Client: A lone tyrosine sits in a loop beside a helix on my target, UPF0250 protein SAMN02745752_02316 from Gammaproteobacteria. What suits a nanobody at this site?

Target: MQKPEANKQADQQNQSAATATSCAAENPPRIEFPCEYPIKVMGAAAPDFKACILDVLVQAETEYLHETVTVVDSKNGRFQSVRITIQAQSADHLSQLHEALRATGRVQMVL

Starting nanobody: DVQLQASGGGSVQAGGSLRLSCVASQNIFSGSLMGWYRQVPGSQRERVALIHDDEIILAGSVEGRFTISRDNAKNSIYLQMNNLKPEDSAVYYCRAASGRSYWGQGTQVTVSS

This is the structural model for those sequences.
Amino acid sequence: MQKPEANKQADQQNQSAATATSCAAENPPRIEFPCEYPIKVMGAAAPDFKACILDVLVQAETEYLHETVTVVDSKNGRFQSVRITIQAQSADHLSQLHEALRATGRVQMVL
Amino acid sequence: DVQLQASGGGSVQAGGSLRLSCVASQNIFSGSLMGWYRQVPGSQRERVALIHDDEIILAGSVEGRFTISRDNAKNSIYLQMNNLKPEDSAVYYCRAASGRSYWGQGTQVTVSS
Repeated sequence: MQKPEANKQADQQNQSAATATSCAAENPPRIEFPCEYPIKVMGAAAPDFKACILDVLVQAETEYLHETVTVVDSKNGRFQSVRITIQAQSADHLSQLHEALRATGRVQMVL
Repeated sequence: DVQLQASGGGSVQAGGSLRLSCVASQNIFSGSLMGWYRQVPGSQRERVALIHDDEIILAGSVEGRFTISRDNAKNSIYLQMNNLKPEDSAVYYCRAASGRSYWGQGTQVTVSS
């Protein structure tokens, strides 16, 4: 299954740039939430790695698009990459999800 | 709306076996994380066994004794519980989730020494 083109991402900066006014370091231009947000989670290969990542998403009440879940093994089979498009609700939601993924001790990188 | 019905609980002596079933009213489908949780009064539900496609997670306390399986044609998941211990006594709930969670009503398992 091909991943979708990133046309939805174009709305985030360009629509709000014209009149943005910052008051004392408040609210710079940001990604518009909620949005479909692709993530890539990498870690040591294991028979349950994808299930572990999905469990973190579910515990964090993070919806994901079922058809976007893909797993790719590294050339030597030591690592796996799980790609998932999630419904991100806010920057705090993404930050908390990144923390939860790393807290498993099984995640090397989240992109 | 999706309904989950858990069944198969009961009373057994330590060392015994039970098989739990969870049937979904609709095809709860490719992409869902399904599994079993258990709860004793006054505690939070704890994960027992999860399944997504062919990937399985078992709680350490049940590894080697419990087996989770899925039958997609019957919209069902199962928990085979062997060598039961009094510590396994709880209400067991099935769950299907992809962000939003659907829970079964639970089935009581009581293991006497």

Consultant: The structures and binding effects are plausible, but all are computed, not measured. Numbering is sequential along each chain, without an antibody scheme. Initially, CDR2 meets the target from Pro47 to Asp55, while CDR3 reaches its Val58 and Tyr64.

Client: In the nanobody, how about aspartate in place of Glu55, tyrosine in place of Leu58 and threonine in place of Ser98?

Consultant: Glu55 hydrogen-bonds to the target backbone at Lys50 and Ala51, and Ser98 at Tyr64; Leu58 has no steady partner. Predicted affinity decreases sharply. No reliable pose emerges to explain why.

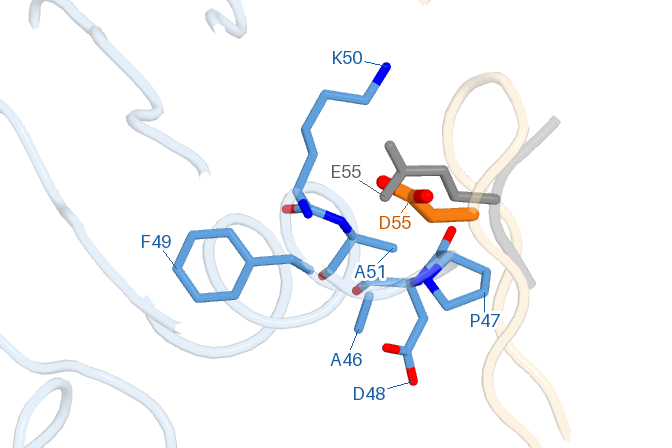
Aspartate in place of Glu55, overlaid on the earlier pose near target Lys50, with old side chain gray, new orange and target blue. Dashes in these pictures mark polar contacts in a single prediction; the text counts only contacts that most of the models share.

Client: Methionine in place of His52, tyrosine in place of Asp53 and tryptophan in place of Glu55?

Consultant: All three originals make polar contacts with target Lys50. The variant is predicted to impair binding severely. Its placement is uncertain, possibly because that lysine loses its partners.

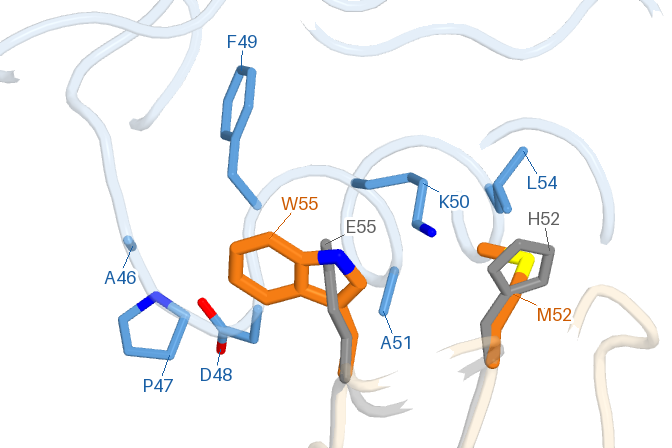
Binder Trp55 and Met52 overlaid near target Asp48 and Lys50.

Client: Aspartate in place of Ser30, serine in place of Ile57, tryptophan in place of Ser98 and leucine in place of Ser101?

Consultant: Ile57 rests against target Ala51 and Cys52, and Ser98 against Tyr64; the others only graze the target. This is far inferior by the score, with no dependable pose. Lost helix packing may contribute.

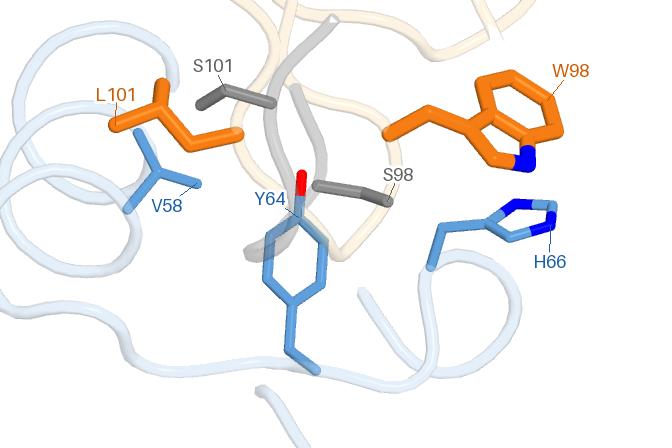
Binder Trp98 and Leu101 near target Val58 and Tyr64.

Client: Asparagine in place of Ser32, leucine in place of Ile57 and serine in place of Arg100?

Consultant: Ser32 and Arg100 brush target Tyr64 and Glu63 respectively, while Ile57 lies on the helix. The combination is expected to reduce affinity greatly, leaving both pose and cause unresolved.

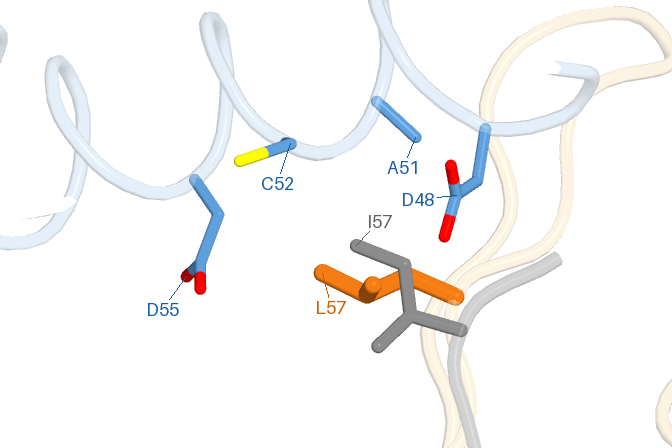
Leucine in place of Ile57 near target Ala51 and Cys52.

Client: Alanine in place of Ser32, glutamate in place of Asp53, leucine in place of Arg95 and lysine in place of Arg100?

Consultant: Asp53 forms a salt bridge with target Lys50; the others skim its Tyr64, Val58 and Glu63. This variant is predicted to improve binding and becomes the current lead. Glu53 keeps the bridge, Leu95 packs against target Val58, and Lys100 against Glu63. Framework Tyr37 gains a hydrogen bond to target Asp55, though hydrogen bonds to Lys50 are lost. Leucine plausibly suits the nonpolar valine better than arginine does, but no mutation is isolated.

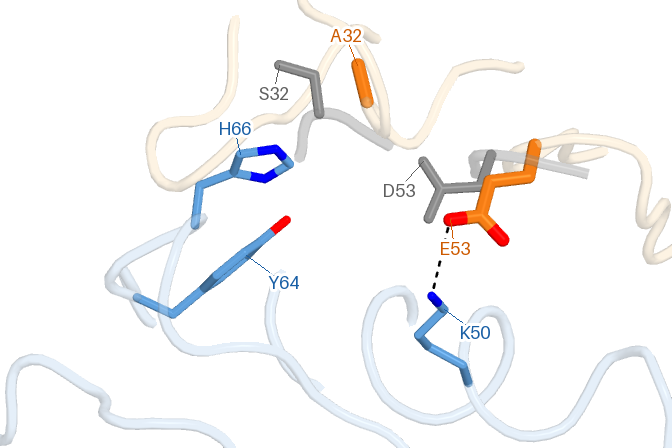
Binder Glu53 and Ala32 with target Lys50, Tyr64 and His66.

Client: Lysine in place of Ser30, proline in place of Gly31, aspartate in place of Glu53 and histidine in place of Ile57?

Consultant: Ser30 is free, Gly31 grazes target His66, Glu53 pairs with Lys50, and Ile57 covers Asp48, Ala51 and Cys52. Predicted affinity decreases. The pose shifts, with Asp53 bonding to target His66 and His57 keeping only Ala51, so the lost salt bridge may matter.

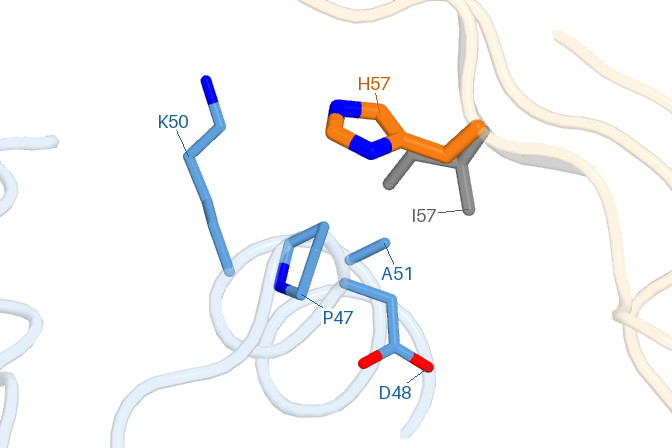
Histidine in place of Ile57 near target Ala51, with the old binder overlaid on the new pose.

Client: Just glutamate in place of Ile57?

Consultant: That isoleucine covers target Asp48, Ala51 and Cys52. The mutation is predicted to be strongly deleterious. No clear pose remains; a carboxylate probably fits poorly on a nonpolar patch beside an aspartate.

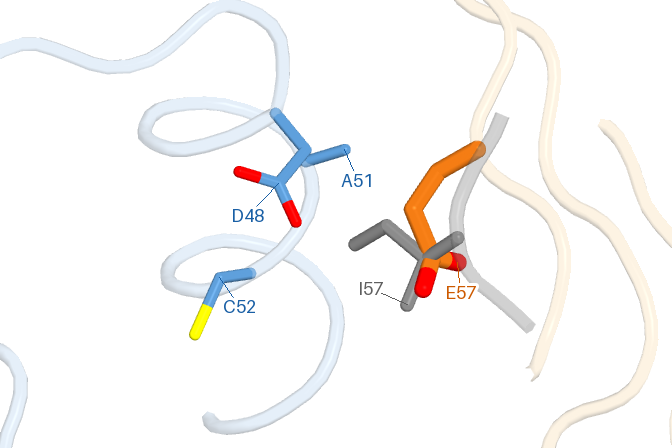
Glutamate in place of Ile57 near target Asp48, Ala51 and Cys52.

Client: Serine in place of Gly31, tryptophan in place of His52 and tyrosine in place of Glu53?

Consultant: Gly31 brushes target His66, His52 lies against Lys50, Ala51 and Leu54, and Glu53 bridges to Lys50. Predicted affinity decreases steeply, without a settled pose. Crowding or the missing charge could be responsible.

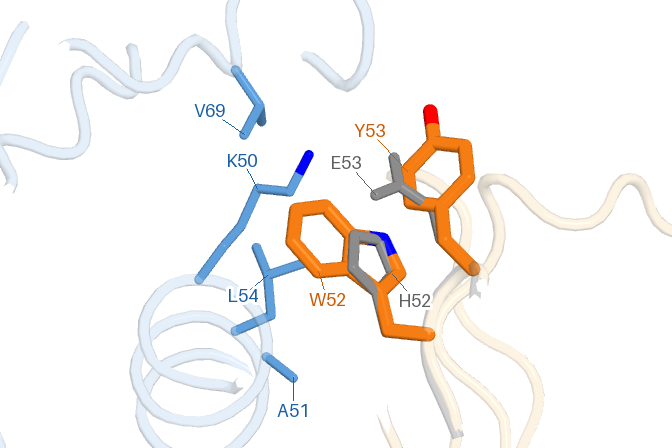
Binder Trp52 and Tyr53 overlaid near target Lys50 and Leu54.

Client: Valine in place of Glu55?

Consultant: Glu55 now rests on target Pro47 and Asp48. This is expected to enhance affinity, and joins the current lead. Valine keeps both contacts, so the gain probably comes from removing a negative charge beside Asp48 and offering the proline a nonpolar neighbor.

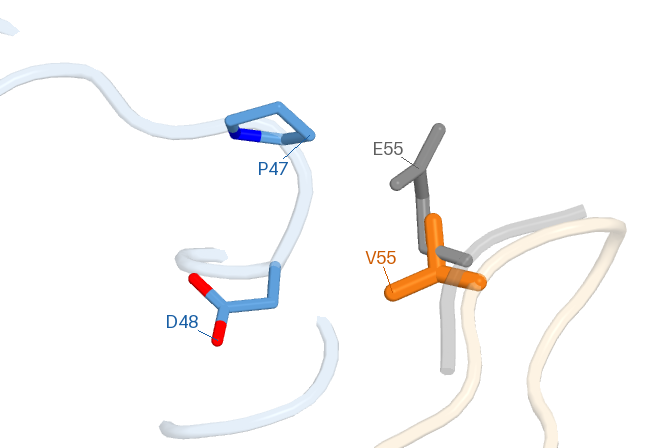
Valine in place of Glu55 beside target Pro47 and Asp48.

Client: Valine in place of Ile57, proline in place of Ala97, glycine in place of Ser98 and tyrosine in place of Gly99?

Consultant: In the current lead, Ile57 meets target Asp48 and Ala51, Ala97 skims Val58 and Tyr64, Ser98 hydrogen-bonds to His66, and Gly99 pairs backbones with Tyr64. The variant is far inferior by the score. It cannot be placed reliably, perhaps because CDR3 is distorted.

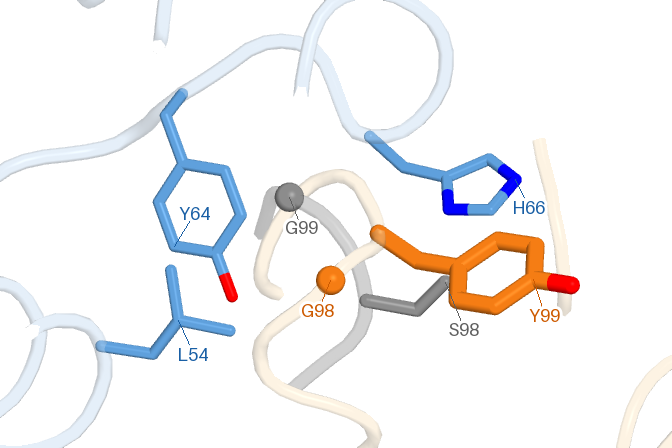
Binder Tyr99 and Gly98 near target Tyr64 and His66.

Client: Asparagine in place of Gly31, isoleucine in place of Leu50 and aspartate in place of Ser101?

Consultant: Leu50 contacts target Asp55; the others brush its His66 and Val58. The set is predicted to be neutral and is not kept. Ile50 retains the contact, Asn31 packs against target His66 and the Asp101 backbone bonds to Glu63, so extra contacts need not help.

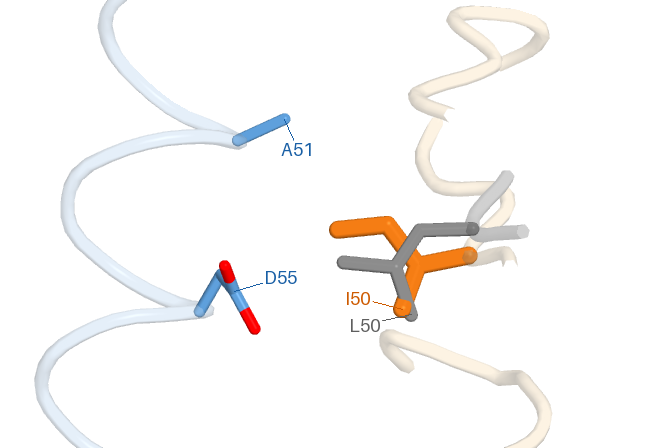
Isoleucine in place of Leu50 near target Ala51 and Asp55.

Client: Alanine in place of Gly99?

Consultant: The glycine backbone hydrogen-bonds to target Tyr64. One added methyl is predicted to impair binding severely. No trustworthy pose remains, suggesting that the pairing needs glycine's small size or unusual backbone angles.

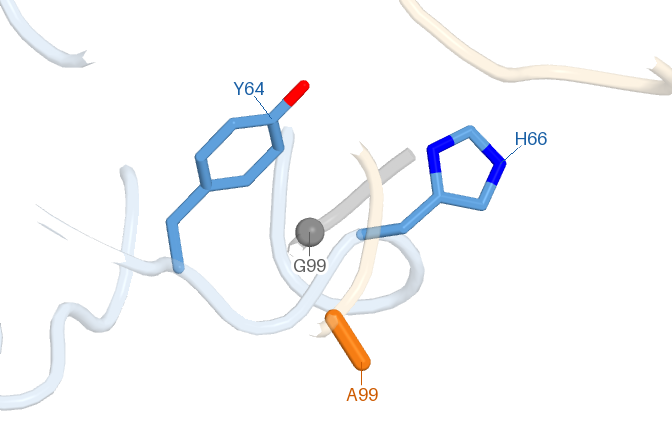
Alanine in place of Gly99 near target Tyr64 and His66.

Client: Glutamate in place of His52, tyrosine in place of Val55, leucine in place of Gly99 and glutamate in place of Ser101?

Consultant: His52 meets the target helix, Val55 the preceding loop and Gly99 its Tyr64, while Ser101 grazes Val58. Predicted affinity decreases greatly. The pose is uncertain, and losing the glycine might be explanation enough.

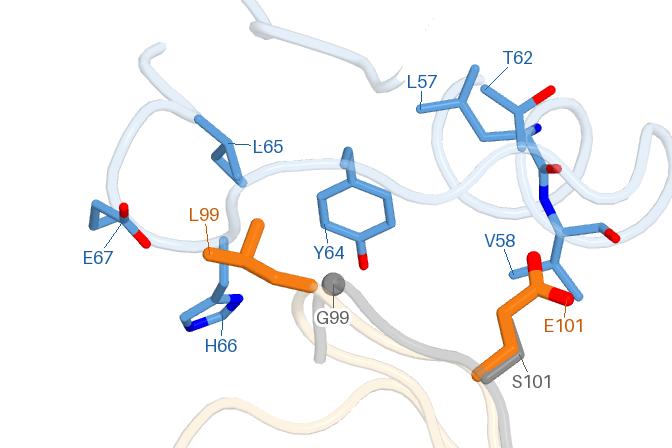
Binder Leu99 and Glu101 overlaid near target Val58 and Tyr64.

Client: Aspartate in place of His52, threonine in place of Glu53 and valine in place of Leu95?

Consultant: His52 and Glu53 engage target Lys50, and Leu95 covers Val58. Predicted affinity is about unchanged, so the current lead stays. Asp52 takes over the salt bridge, Thr53 disengages and Val95 scarcely reaches the target. Apparently either position can supply the acid.

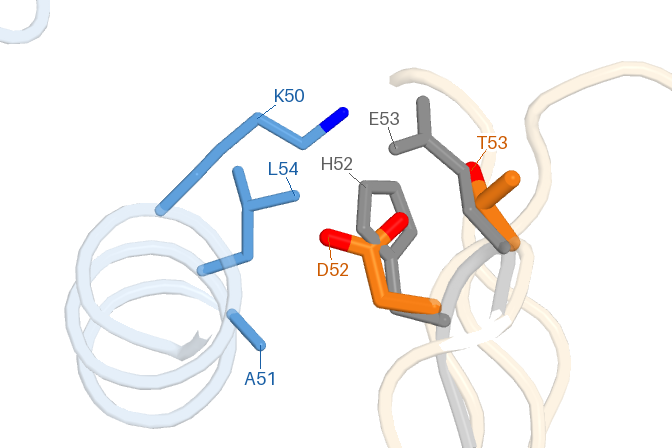
Binder Asp52 and Thr53 near target Lys50 and Ala51.

Client: Valine in place of Met34, tyrosine in place of Leu58 and leucine in place of Ser98?

Consultant: Only Ser98 has a steady contact, its hydrogen bond to target His66. The trio is predicted to be beneficial and enters the current lead. Leu98 packs against that histidine, whose ring may favor a nonpolar partner. Val34 and Tyr58 stay off the interface but could help indirectly.

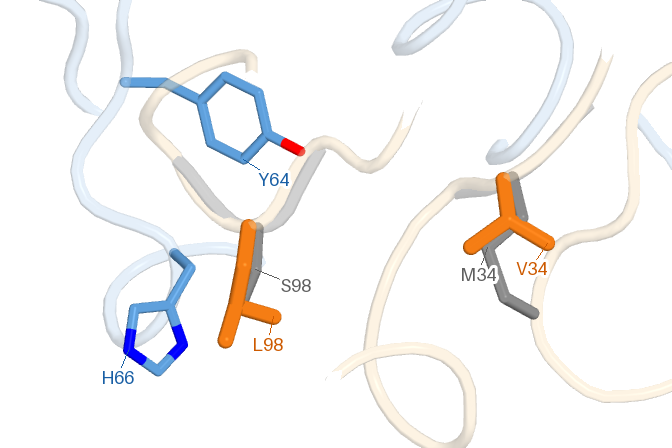
Binder Leu98 and Val34, with target Tyr64 and His66.

Client: Phenylalanine in place of Leu33, leucine in place of Ile57 and serine in place of Gly99?

Consultant: Leu33 touches target Leu54, Ile57 meets Asp48 and Ala51, and Gly99 bonds to Tyr64. These mutations are expected to reduce affinity substantially. Phe33 spreads onto target Asp55 and Val58, but Leu57 loses Asp48 and Ser99 loses the backbone bonds, which likely outweighs the added packing.

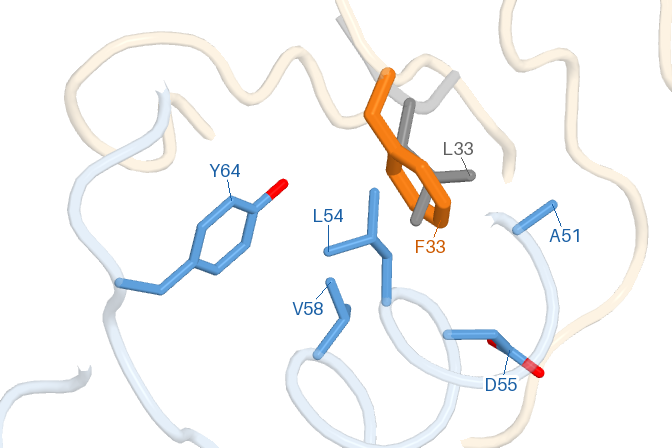
Phenylalanine in place of Leu33 near target Leu54, Asp55 and Val58.

Client: Isoleucine in place of His52, tryptophan in place of Glu53 and serine in place of Leu98?

Consultant: His52 and Glu53 contact target Lys50, and Leu98 leans on His66. This is predicted to be highly deleterious, with no convincing pose. Leaving the lysine without an acid is again a possible cause.

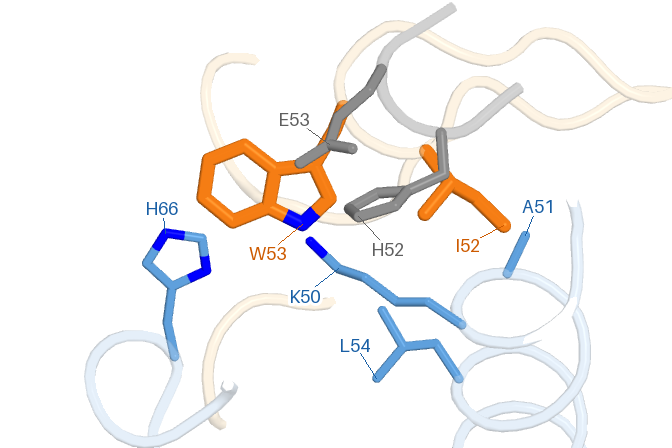
Binder Trp53 and Ile52 near target Lys50 and Leu54.

Client: Isoleucine in place of Leu50, tyrosine in place of Leu98 and threonine in place of Ser101?

Consultant: The leucines contact target Asp55 and His66; Ser101 skims Val58. The variant is comparable by the score and is not adopted. Ile50 and Thr101 behave like their predecessors, while Tyr98 both packs against and hydrogen-bonds to target His66, suggesting room for a ring.

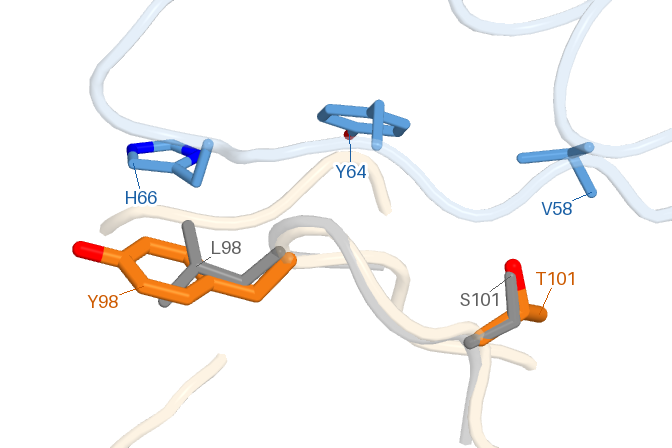
Binder Tyr98 and Thr101 near target Val58 and His66.

Client: Glutamate in place of Leu33, glutamine in place of His52 and asparagine in place of Gly99?

Consultant: Leu33 and His52 cover target Leu54, and Gly99 pairs with Tyr64. Predicted affinity decreases sharply. The pose is unresolved; a charge beside leucine may compound the loss of glycine.

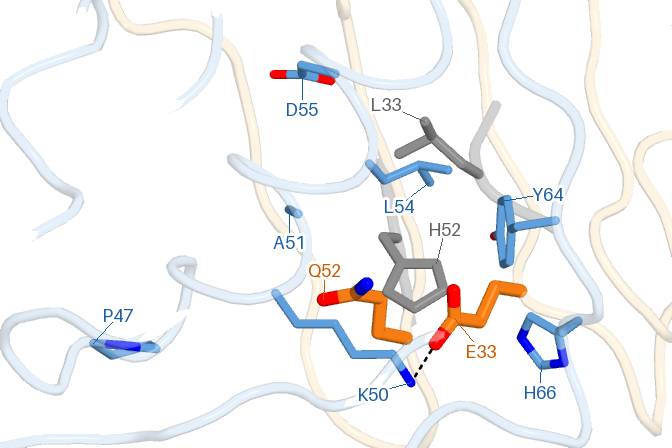
Binder Gln52 and Glu33 near target Lys50, Leu54 and Asp55.

Client: Which design is best overall?

Consultant: The one that adds Val34, Tyr58 and Leu98 to Ala32, Glu53, Val55, Leu95 and Lys100. Its interface is confidently modelled, and its predicted binding is far better than the starting nanobody's.

Final nanobody: DVQLQASGGGSVQAGGSLRLSCVASQNIFSGALVGWYRQVPGSQRERVALIHEDVIIYAGSVEGRFTISRDNAKNSIYLQMNNLKPEDSAVYYCLAALGKSYWGQGTQVTVSS

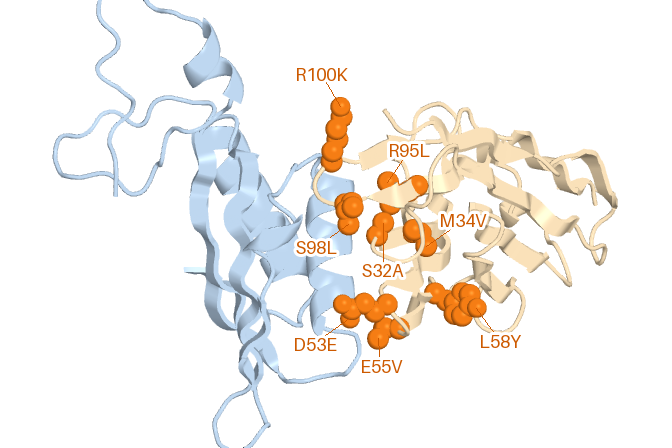
The final complex, target pale blue and binder pale orange, with mutated side chains as orange spheres.

Client: So what does this target want?

Consultant: The predictions favor glycine at binder position 99 for backbone pairing with target Tyr64, and an acid at 53, or perhaps 52, for target Lys50. Near target Asp48, they prefer nonpolar Val55 and Ile57 to glutamate. Single mutations support the choices at 55, 57 and 99.

With less certainty, they favor Leu95 against target Val58, and leucine or tyrosine at 98 against target His66. Binder Leu33 and His52 cover target Leu54, while binder Tyr37, Arg47 and Leu50 surround target Asp55. They argue against any side chain at 99, negative charge facing Asp48, and bulky replacements at 52 and 53 that leave Lys50 unpaired.